Biochemist: The target is a glutaredoxin from Gammaproteobacteria, and the binder is an antibody Fv, numbered sequentially along each chain.

Target: MTTLTLYHREGCHLCDNMADALTPLAAELRFTLAYVDIDADPELRQRFNEKIPVLMVGEDVVCCHFLDEKALRQALTDG

Starting Fv: VH: EVQLVESGGGLVKPGGSLKLSCAASGFTVSSYNMSWVRQSPEKRLEWVATIESGSDETYYPDSVKGRFTISRDNAKNTLYLQMSSLRSDDTAIYYCTRNLGRGGAFLYWGQGTILTVSS VL: DIVVTQSPKFMSTSAGDRVSITCKARQDVSYRLNWYQQKPGQSPKLLIYRTVLLMTGVPDRFTGSGSGTDFTLTISSVQSEDVADYFCQQSYSSSVTFGAGTKLELK

Predicted starting complex, target first:
Amino acid sequence: MTTLTLYHREGCHLCDNMADALTPLAAELRFTLAYVDIDADPELRQRFNEKIPVLMVGEDVVCCHFLDEKALRQALTDG
Amino acid sequence: EVQLVESGGGLVKPGGSLKLSCAASGFTVSSYNMSWVRQSPEKRLEWVATIESGSDETYYPDSVKGRFTISRDNAKNTLYLQMSSLRSDDTAIYYCTRNLGRGGAFLYWGQGTILTVSS
Amino acid sequence: DIVVTQSPKFMSTSAGDRVSITCKARQDVSYRLNWYQQKPGQSPKLLIYRTVLLMTGVPDRFTGSGSGTDFTLTISSVQSEDVADYFCQQSYSSSVTFGAGTKLELK
Repeated sequence: MTTLTLYHREGCHLCDNMADALTPLAAELRFTLAYVDIDADPELRQRFNEKIPVLMVGEDVVCCHFLDEKALRQALTDG
Repeated sequence: EVQLVESGGGLVKPGGSLKLSCAASGFTVSSYNMSWVRQSPEKRLEWVATIESGSDETYYPDSVKGRFTISRDNAKNTLYLQMSSLRSDDTAIYYCTRNLGRGGAFLYWGQGTILTVSS
Repeated sequence: DIVVTQSPKFMSTSAGDRVSITCKARQDVSYRLNWYQQKPGQSPKLLIYRTVLLMTGVPDRFTGSGSGTDFTLTISSVQSEDVADYFCQQSYSSSVTFGAGTKLELK
């Protein structure tokens, strides 16, 4: 089962929206989703500040700011 | 580093009052929804109070409404739970929590402080 | 208040086994179902947010699933460090409620 990572920050409306959109897709597309607060790690904050939400598979970015469902489905097919 | 340290628990007789404190560090309490959650001796978890960031609106379940008051002192970065008309079934560990966003999930928890209500 | 019911109350298993814990809500709570882990002597820890979101530091052997009224927490390969009580919690209504808990032990 593939694990995707959603990098987020508390108080981020776009992050909440992406999490909401991803929730039903996790069951349909059978992936696990890690929900990582960038403010808990200075290196993550530096890397992702202003870019969040960022959805990744491994080291590859799937989408930022808004869910790209086509990109998500492609990433899960290729991997 | 986020830390929540509860204090003020103790032994109280039925009908008594007690005020719990939660000292917060690593964040500003007024910026987050904050809650109290208790755990009975039977390990049952029950939410008992929330104070919203910004608005300072407060919410309680029926089991404690009218008897418990959540508040905060932003200058001291401290959350409070004032409890009155205490009953034996209020006996529990009381946890201070910082909520995750505006949802009802409890992200950070203190170590808890014990309230025992007994004759 | 929306009642949520957990089963089983107790589970004894072997390391490496797959285990599942269920949570049933008496009303539709959409995806607003959270899971907490409480190890002996510790405070509860938010494990899974909104049915499927694994919190930071939670191993991917933990999986949440379900929607509406039926929810499952699955541990694909139980480790000794997973010995704990597990609680579900609905956050659909403003008056949030917890399940009664499931105690997971190793044989």

Where is the site?

Structural biologist: It spans the target's helical A19, D20, T23, P24, A26 and A40, strand residues T32 to D37, and loop residue E10. All structures and binding outcomes here are computed, not measured.

Biochemist: What do heavy Y108W and light L53Y do?

Structural biologist: Predicted affinity decreases sharply. Light L53, in CDR-L2, nestles against target L33 and Y35, while heavy Y108, in CDR-H3, grazes target E10. The variant cannot be placed reliably, and neither swap can be singled out.

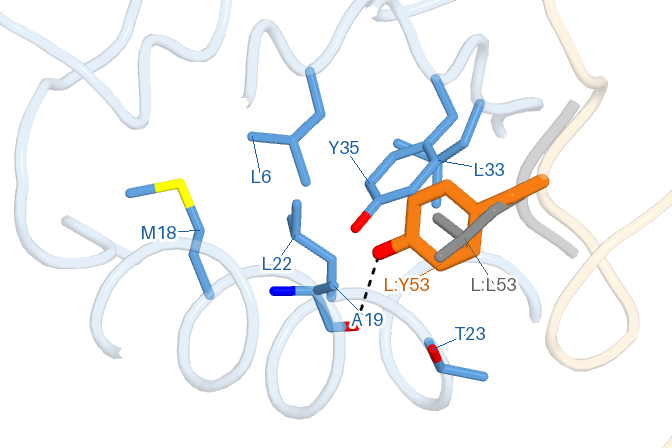
Light L53Y near target A19, L33 and Y35, with the old side chain gray, the new one orange and target residues blue. Throughout, dashed lines are the polar contacts of just the one model drawn; the text follows the consensus of the predictions, so the two can differ.

Biochemist: And heavy L100Q with light V52N?

Structural biologist: They are predicted to weaken binding greatly, leaving the pose uncertain. Heavy L100 in CDR-H3 rests against target E10, and light V52 in CDR-L2 against T23 and A26. Polar amides may suit these packing roles poorly.

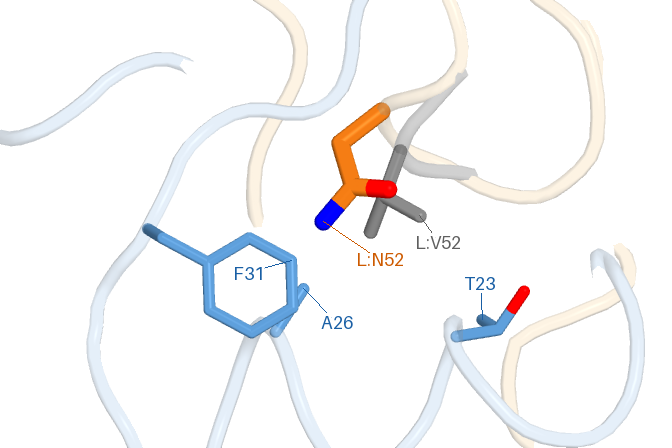
Light V52N with target T23, A26 and F31.

Biochemist: What about heavy N99L and R102Y, both in CDR-H3?

Structural biologist: Predicted affinity is essentially unchanged, so the incumbent, our best design so far, stays. Heavy 99 only brushes target E10 with either side chain, and heavy 102 makes no lasting contact.

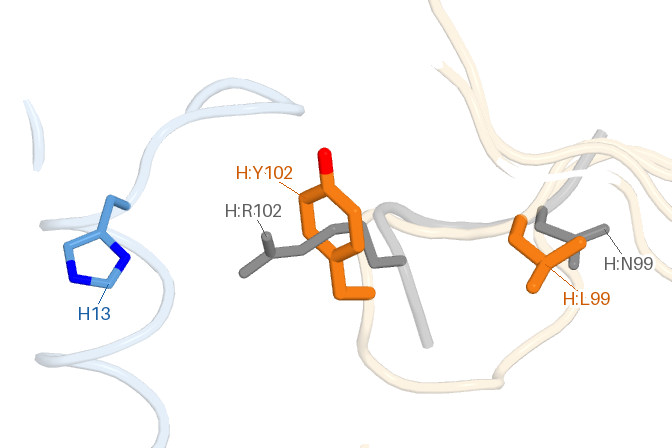
Heavy N99L and R102Y with target H13.

Biochemist: How does heavy L107G with light R50M fare?

Structural biologist: Predicted affinity decreases, and no reliable pose emerges. Light R50 in CDR-L2 forms a salt bridge with target D20, which neutral methionine cannot. Heavy L107 hardly reaches target E10, but glycine there could loosen CDR-H3.

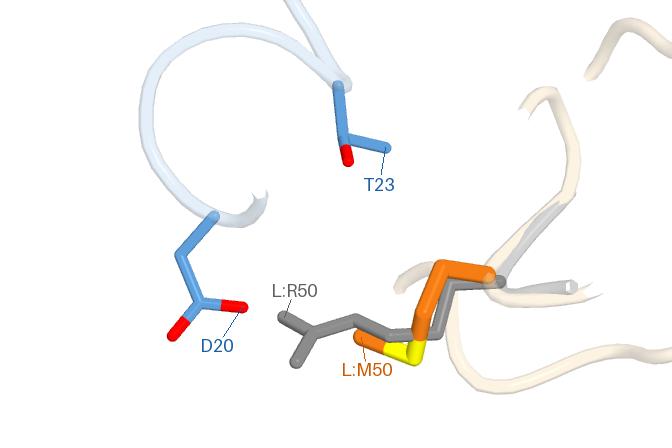
Light R50M, overlaid on the earlier pose, with target D20 and T23.

Biochemist: Heavy R98L with light L54K?

Structural biologist: That step is predicted to weaken binding severely, with no dependable pose. Leucine cannot keep the salt bridge from heavy R98 in CDR-H3 to target E10. Light L54 in CDR-L2 hydrogen-bonds backbone to backbone with target L33 and Y35, and lysine might disturb that pairing.

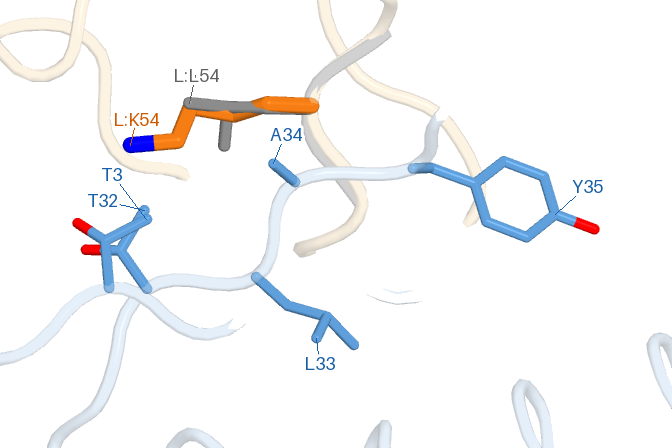
Light L54K, overlaid on the earlier pose, beside target T32 to Y35.

Biochemist: What comes of heavy R102K and light L53F?

Structural biologist: Predicted affinity holds steady, and the starting design remains the incumbent. Phenylalanine keeps target L33 and Y35 and also reaches L6 and A19, so this hydrophobic patch appears to have room for a ring. Heavy 102 still makes no stable contact.

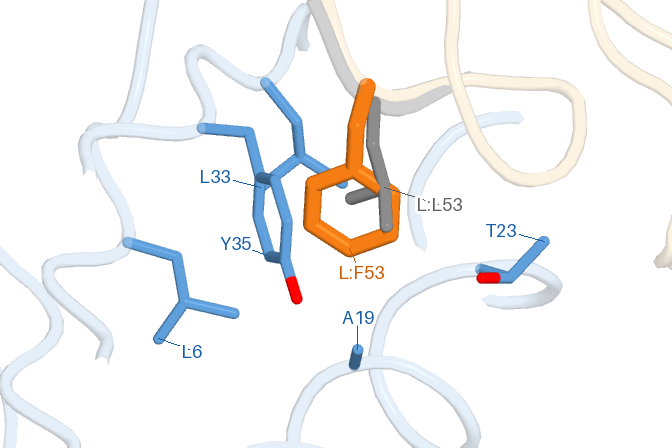
Light L53F among target L6, A19, L33 and Y35.

Biochemist: And heavy L107I with light L54I?

Structural biologist: Predicted affinity increases, and both swaps carry forward. Light I54 keeps the backbone bonds to target L33 and Y35, while heavy 107 loses its faint touch on E10. Beta-branched isoleucine favors an extended backbone, which may help the pairing, but the contacts don't explain the gain.

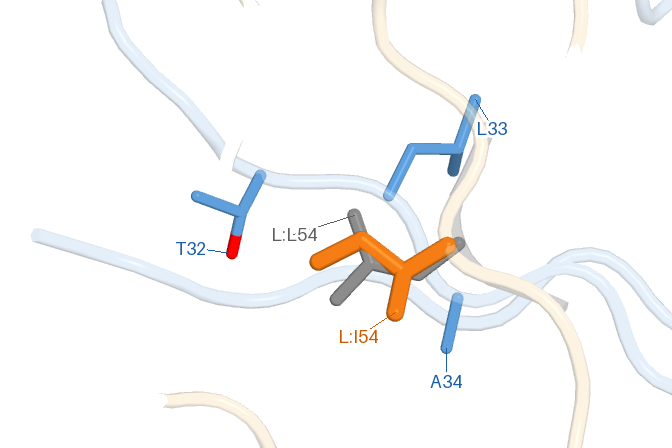
Light L54I beside target T32, L33 and A34.

Biochemist: What about heavy R102T and light R50K?

Structural biologist: They are predicted to strengthen binding greatly, and both join the incumbent. Lysine preserves the salt bridge to target D20, and heavy 102 gives up a glancing contact with H13. The more compact cation may fit better, though this step doesn't separate the swaps.

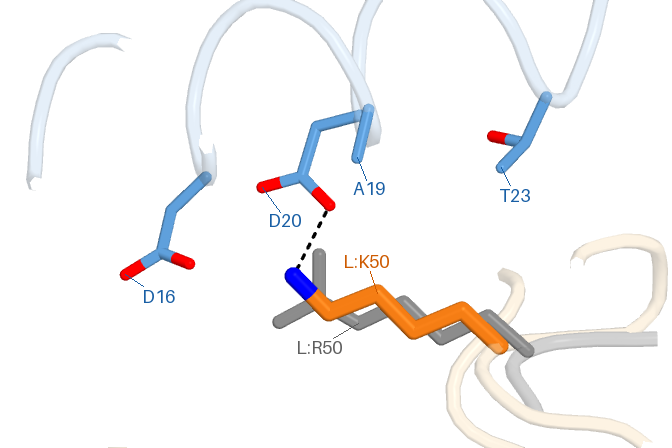
Light R50K with target D16, A19, D20 and T23.

Biochemist: Heavy Y32G with light L53S?

Structural biologist: Predicted affinity falls steeply, and the pose becomes uncertain. Heavy Y32 in CDR-H1 leans on target E10, and light L53 covers L33 and Y35. Both replacements remove nonpolar surface, so either could be responsible.

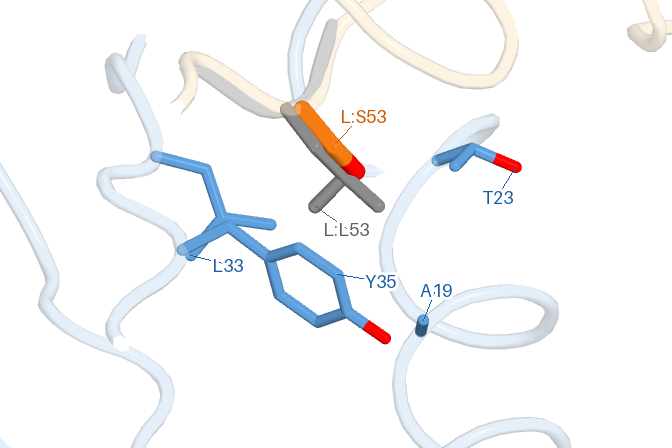
Light L53S, overlaid on the earlier pose, near target L33 and Y35.

Biochemist: What does light Y31G do?

Structural biologist: It is predicted to weaken binding drastically. This CDR-L1 ring lies against target T23 and P24, and glycine loses both contacts. A new backbone hydrogen bond from heavy G101 to target E10 apparently cannot compensate.

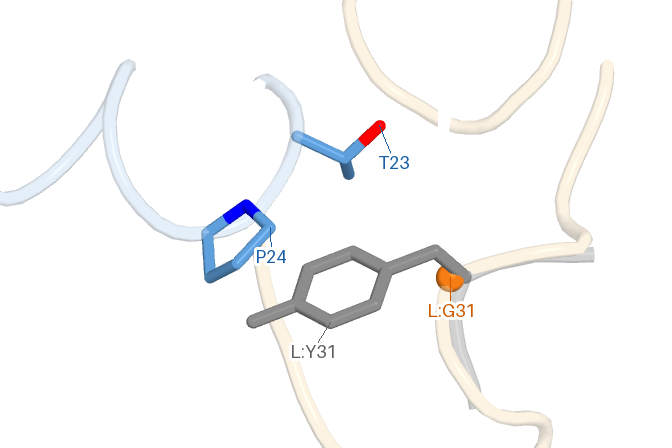
Light Y31G with target T23 and P24.

Biochemist: And light V52L?

Structural biologist: There is a large decrease in predicted affinity. Leucine touches target T23 and A26 just as valine does, so the contacts alone give no reason. I infer a close fit against the helix that favors valine's shorter shape.

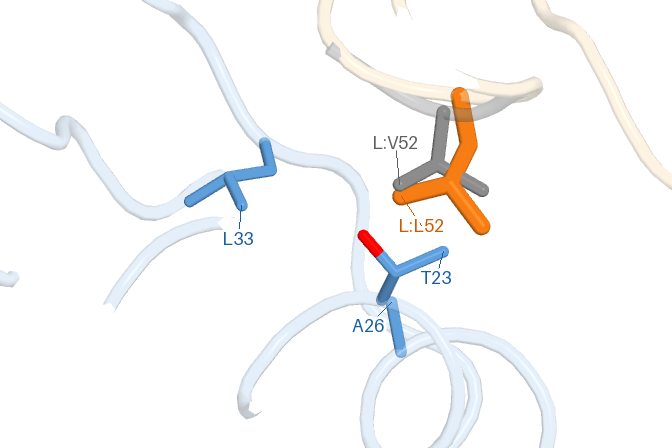
Light V52L with target T23, A26 and L33.

Biochemist: What if light V52L comes with light L53M?

Structural biologist: Predicted affinity again decreases sharply. Light L52 now also reaches target L33, and light M53 adds A19 to L33 and Y35. Since light V52L is costly alone, we learn only that methionine doesn't rescue it.

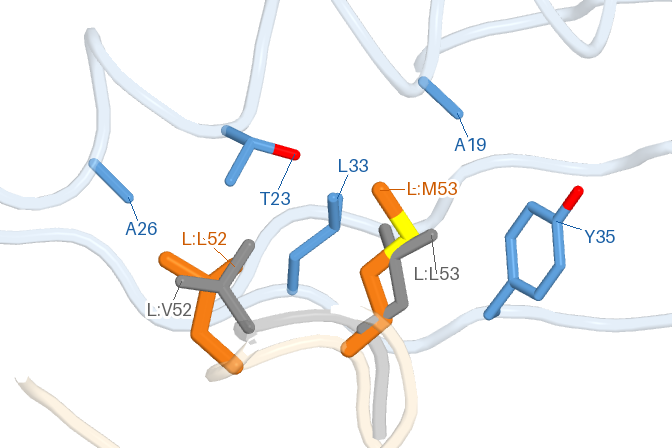
Light V52L and L53M with target A19, T23, A26, L33 and Y35.

Biochemist: How about light R32D, in CDR-L1?

Structural biologist: It is predicted to strengthen binding, and it enters the incumbent. Aspartate gives up arginine's salt bridge to target D20, and heavy Y32 eases off E10. In exchange, light T56 in CDR-L2 gains hydrogen bonds to the backbone of target Y35 and D37, and framework light T63 meets target T32. Perhaps releasing that bridge lets the Fv settle along the strand.

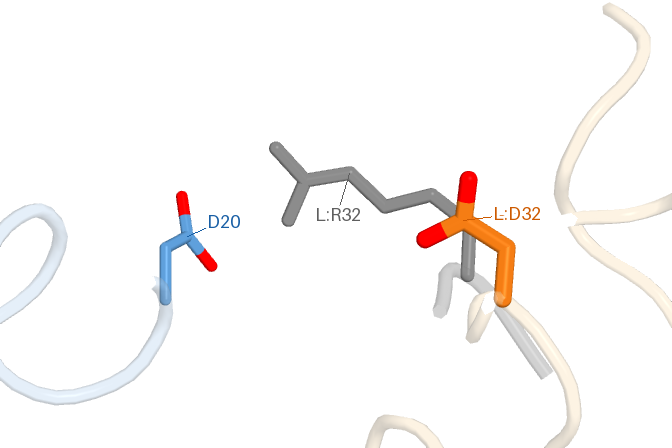
Light R32D with target D20.

Biochemist: Heavy Y32F with light L53S?

Structural biologist: Predicted affinity drops heavily, without a trustworthy pose. Heavy Y32 now only skims target E10, whereas light L53 covers A19, L33 and Y35. Serine, too small and polar for that patch, is the likelier cause, though it is never tested alone.

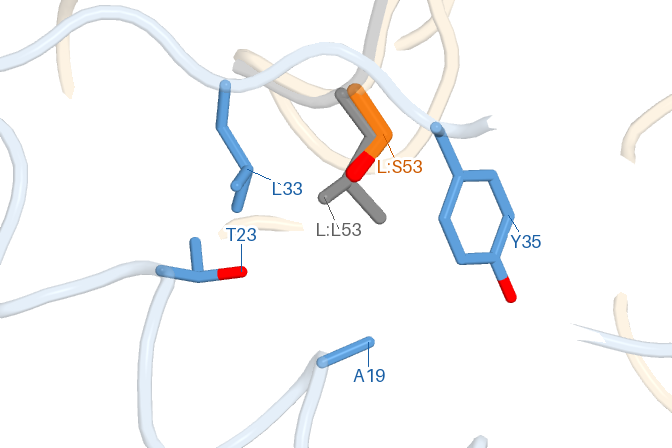
Light L53S, overlaid on the earlier pose, with target A19, L33 and Y35.

Biochemist: And light M55L, in CDR-L2?

Structural biologist: Predicted binding stays about level, so the incumbent stands. Either side chain just grazes target Y35. Heavy Y32 and G101 gain contacts with target E10, perhaps offsetting the loss of light I54's packing on L33 and light T56's bonds to Y35.

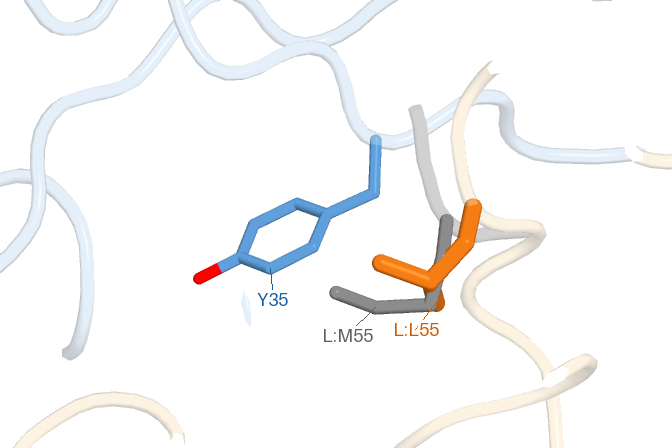
Light M55L with target Y35.

Biochemist: What of heavy T102K and light L53W?

Structural biologist: Predicted affinity is much the same, and neither is kept. Tryptophan adds target L6, L22 and A34 and a hydrogen bond to T23, while heavy 102 stays out of contact. Heavy Y32 and G101 engage target E10, but light I54 and T56 lose some strand contacts, which may cancel the gains.

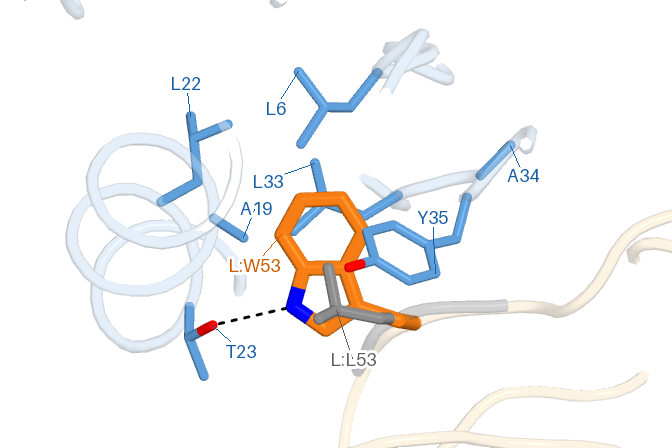
Light L53W among target L6, A19, L22, T23, L33, A34 and Y35.

Biochemist: And light Y31G on the current incumbent?

Structural biologist: It is predicted to weaken binding markedly here too. Contact with target T23 and P24 disappears, the pose shifts, and light T56 and T63 lose contacts along the strand. The ring seems to help position the whole Fv.

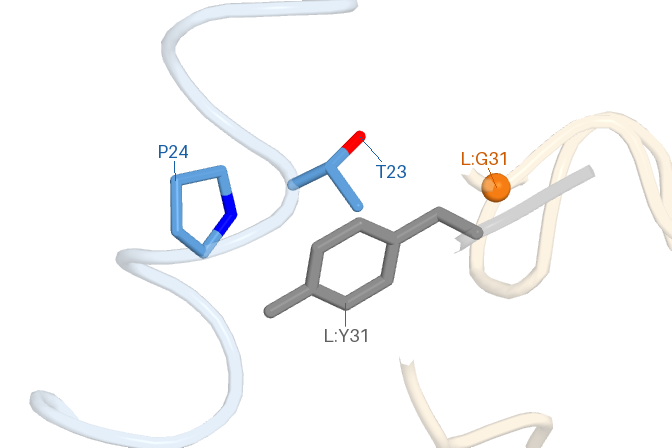
Light Y31G beside target T23 and P24.

Biochemist: Which design comes out best overall?

Structural biologist: The one carrying heavy R102T and L107I with light R32D, R50K and L54I. Its predicted affinity is far above the start's, and its interface is modelled with confidence.

Final Fv: VH: EVQLVESGGGLVKPGGSLKLSCAASGFTVSSYNMSWVRQSPEKRLEWVATIESGSDETYYPDSVKGRFTISRDNAKNTLYLQMSSLRSDDTAIYYCTRNLGTGGAFIYWGQGTILTVSS VL: DIVVTQSPKFMSTSAGDRVSITCKARQDVSYDLNWYQQKPGQSPKLLIYKTVLIMTGVPDRFTGSGSGTDFTLTISSVQSEDVADYFCQQSYSSSVTFGAGTKLELK

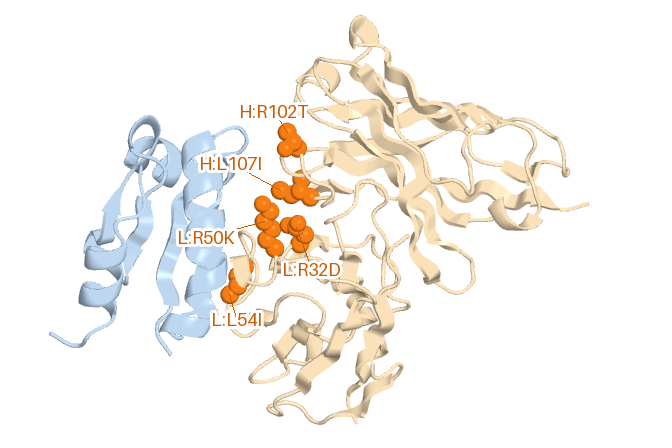
The final complex, with the target pale blue, the binder pale orange and side chains that differ from the start as orange spheres.

Biochemist: So what does this target want from a binder?

Structural biologist: The predictions favor an interface led by the light chain. Against the target helix, they want a ring at light 31 for T23 and P24, and compact valine at light 52. Light 53 suits a sizeable hydrophobe over target A19, L33 and Y35, with no evident gain beyond leucine. Light I54 and T56 pair with the strand's backbone, flanked by framework light Y49 on target Y35 and light T63 on target T32.

The favored design keeps two salt bridges, light K50 to target D20 and heavy R98 to target E10, with heavy L100 packed beside the latter. At light 32, aspartate is preferred to a second cation for target D20. Avoid glycine at light 31 and leucine at light 52. On the weaker evidence of paired swaps, also avoid serine or tyrosine at light 53, polar replacements at light 52, light 54 or heavy 100, and neutralizing either bridge.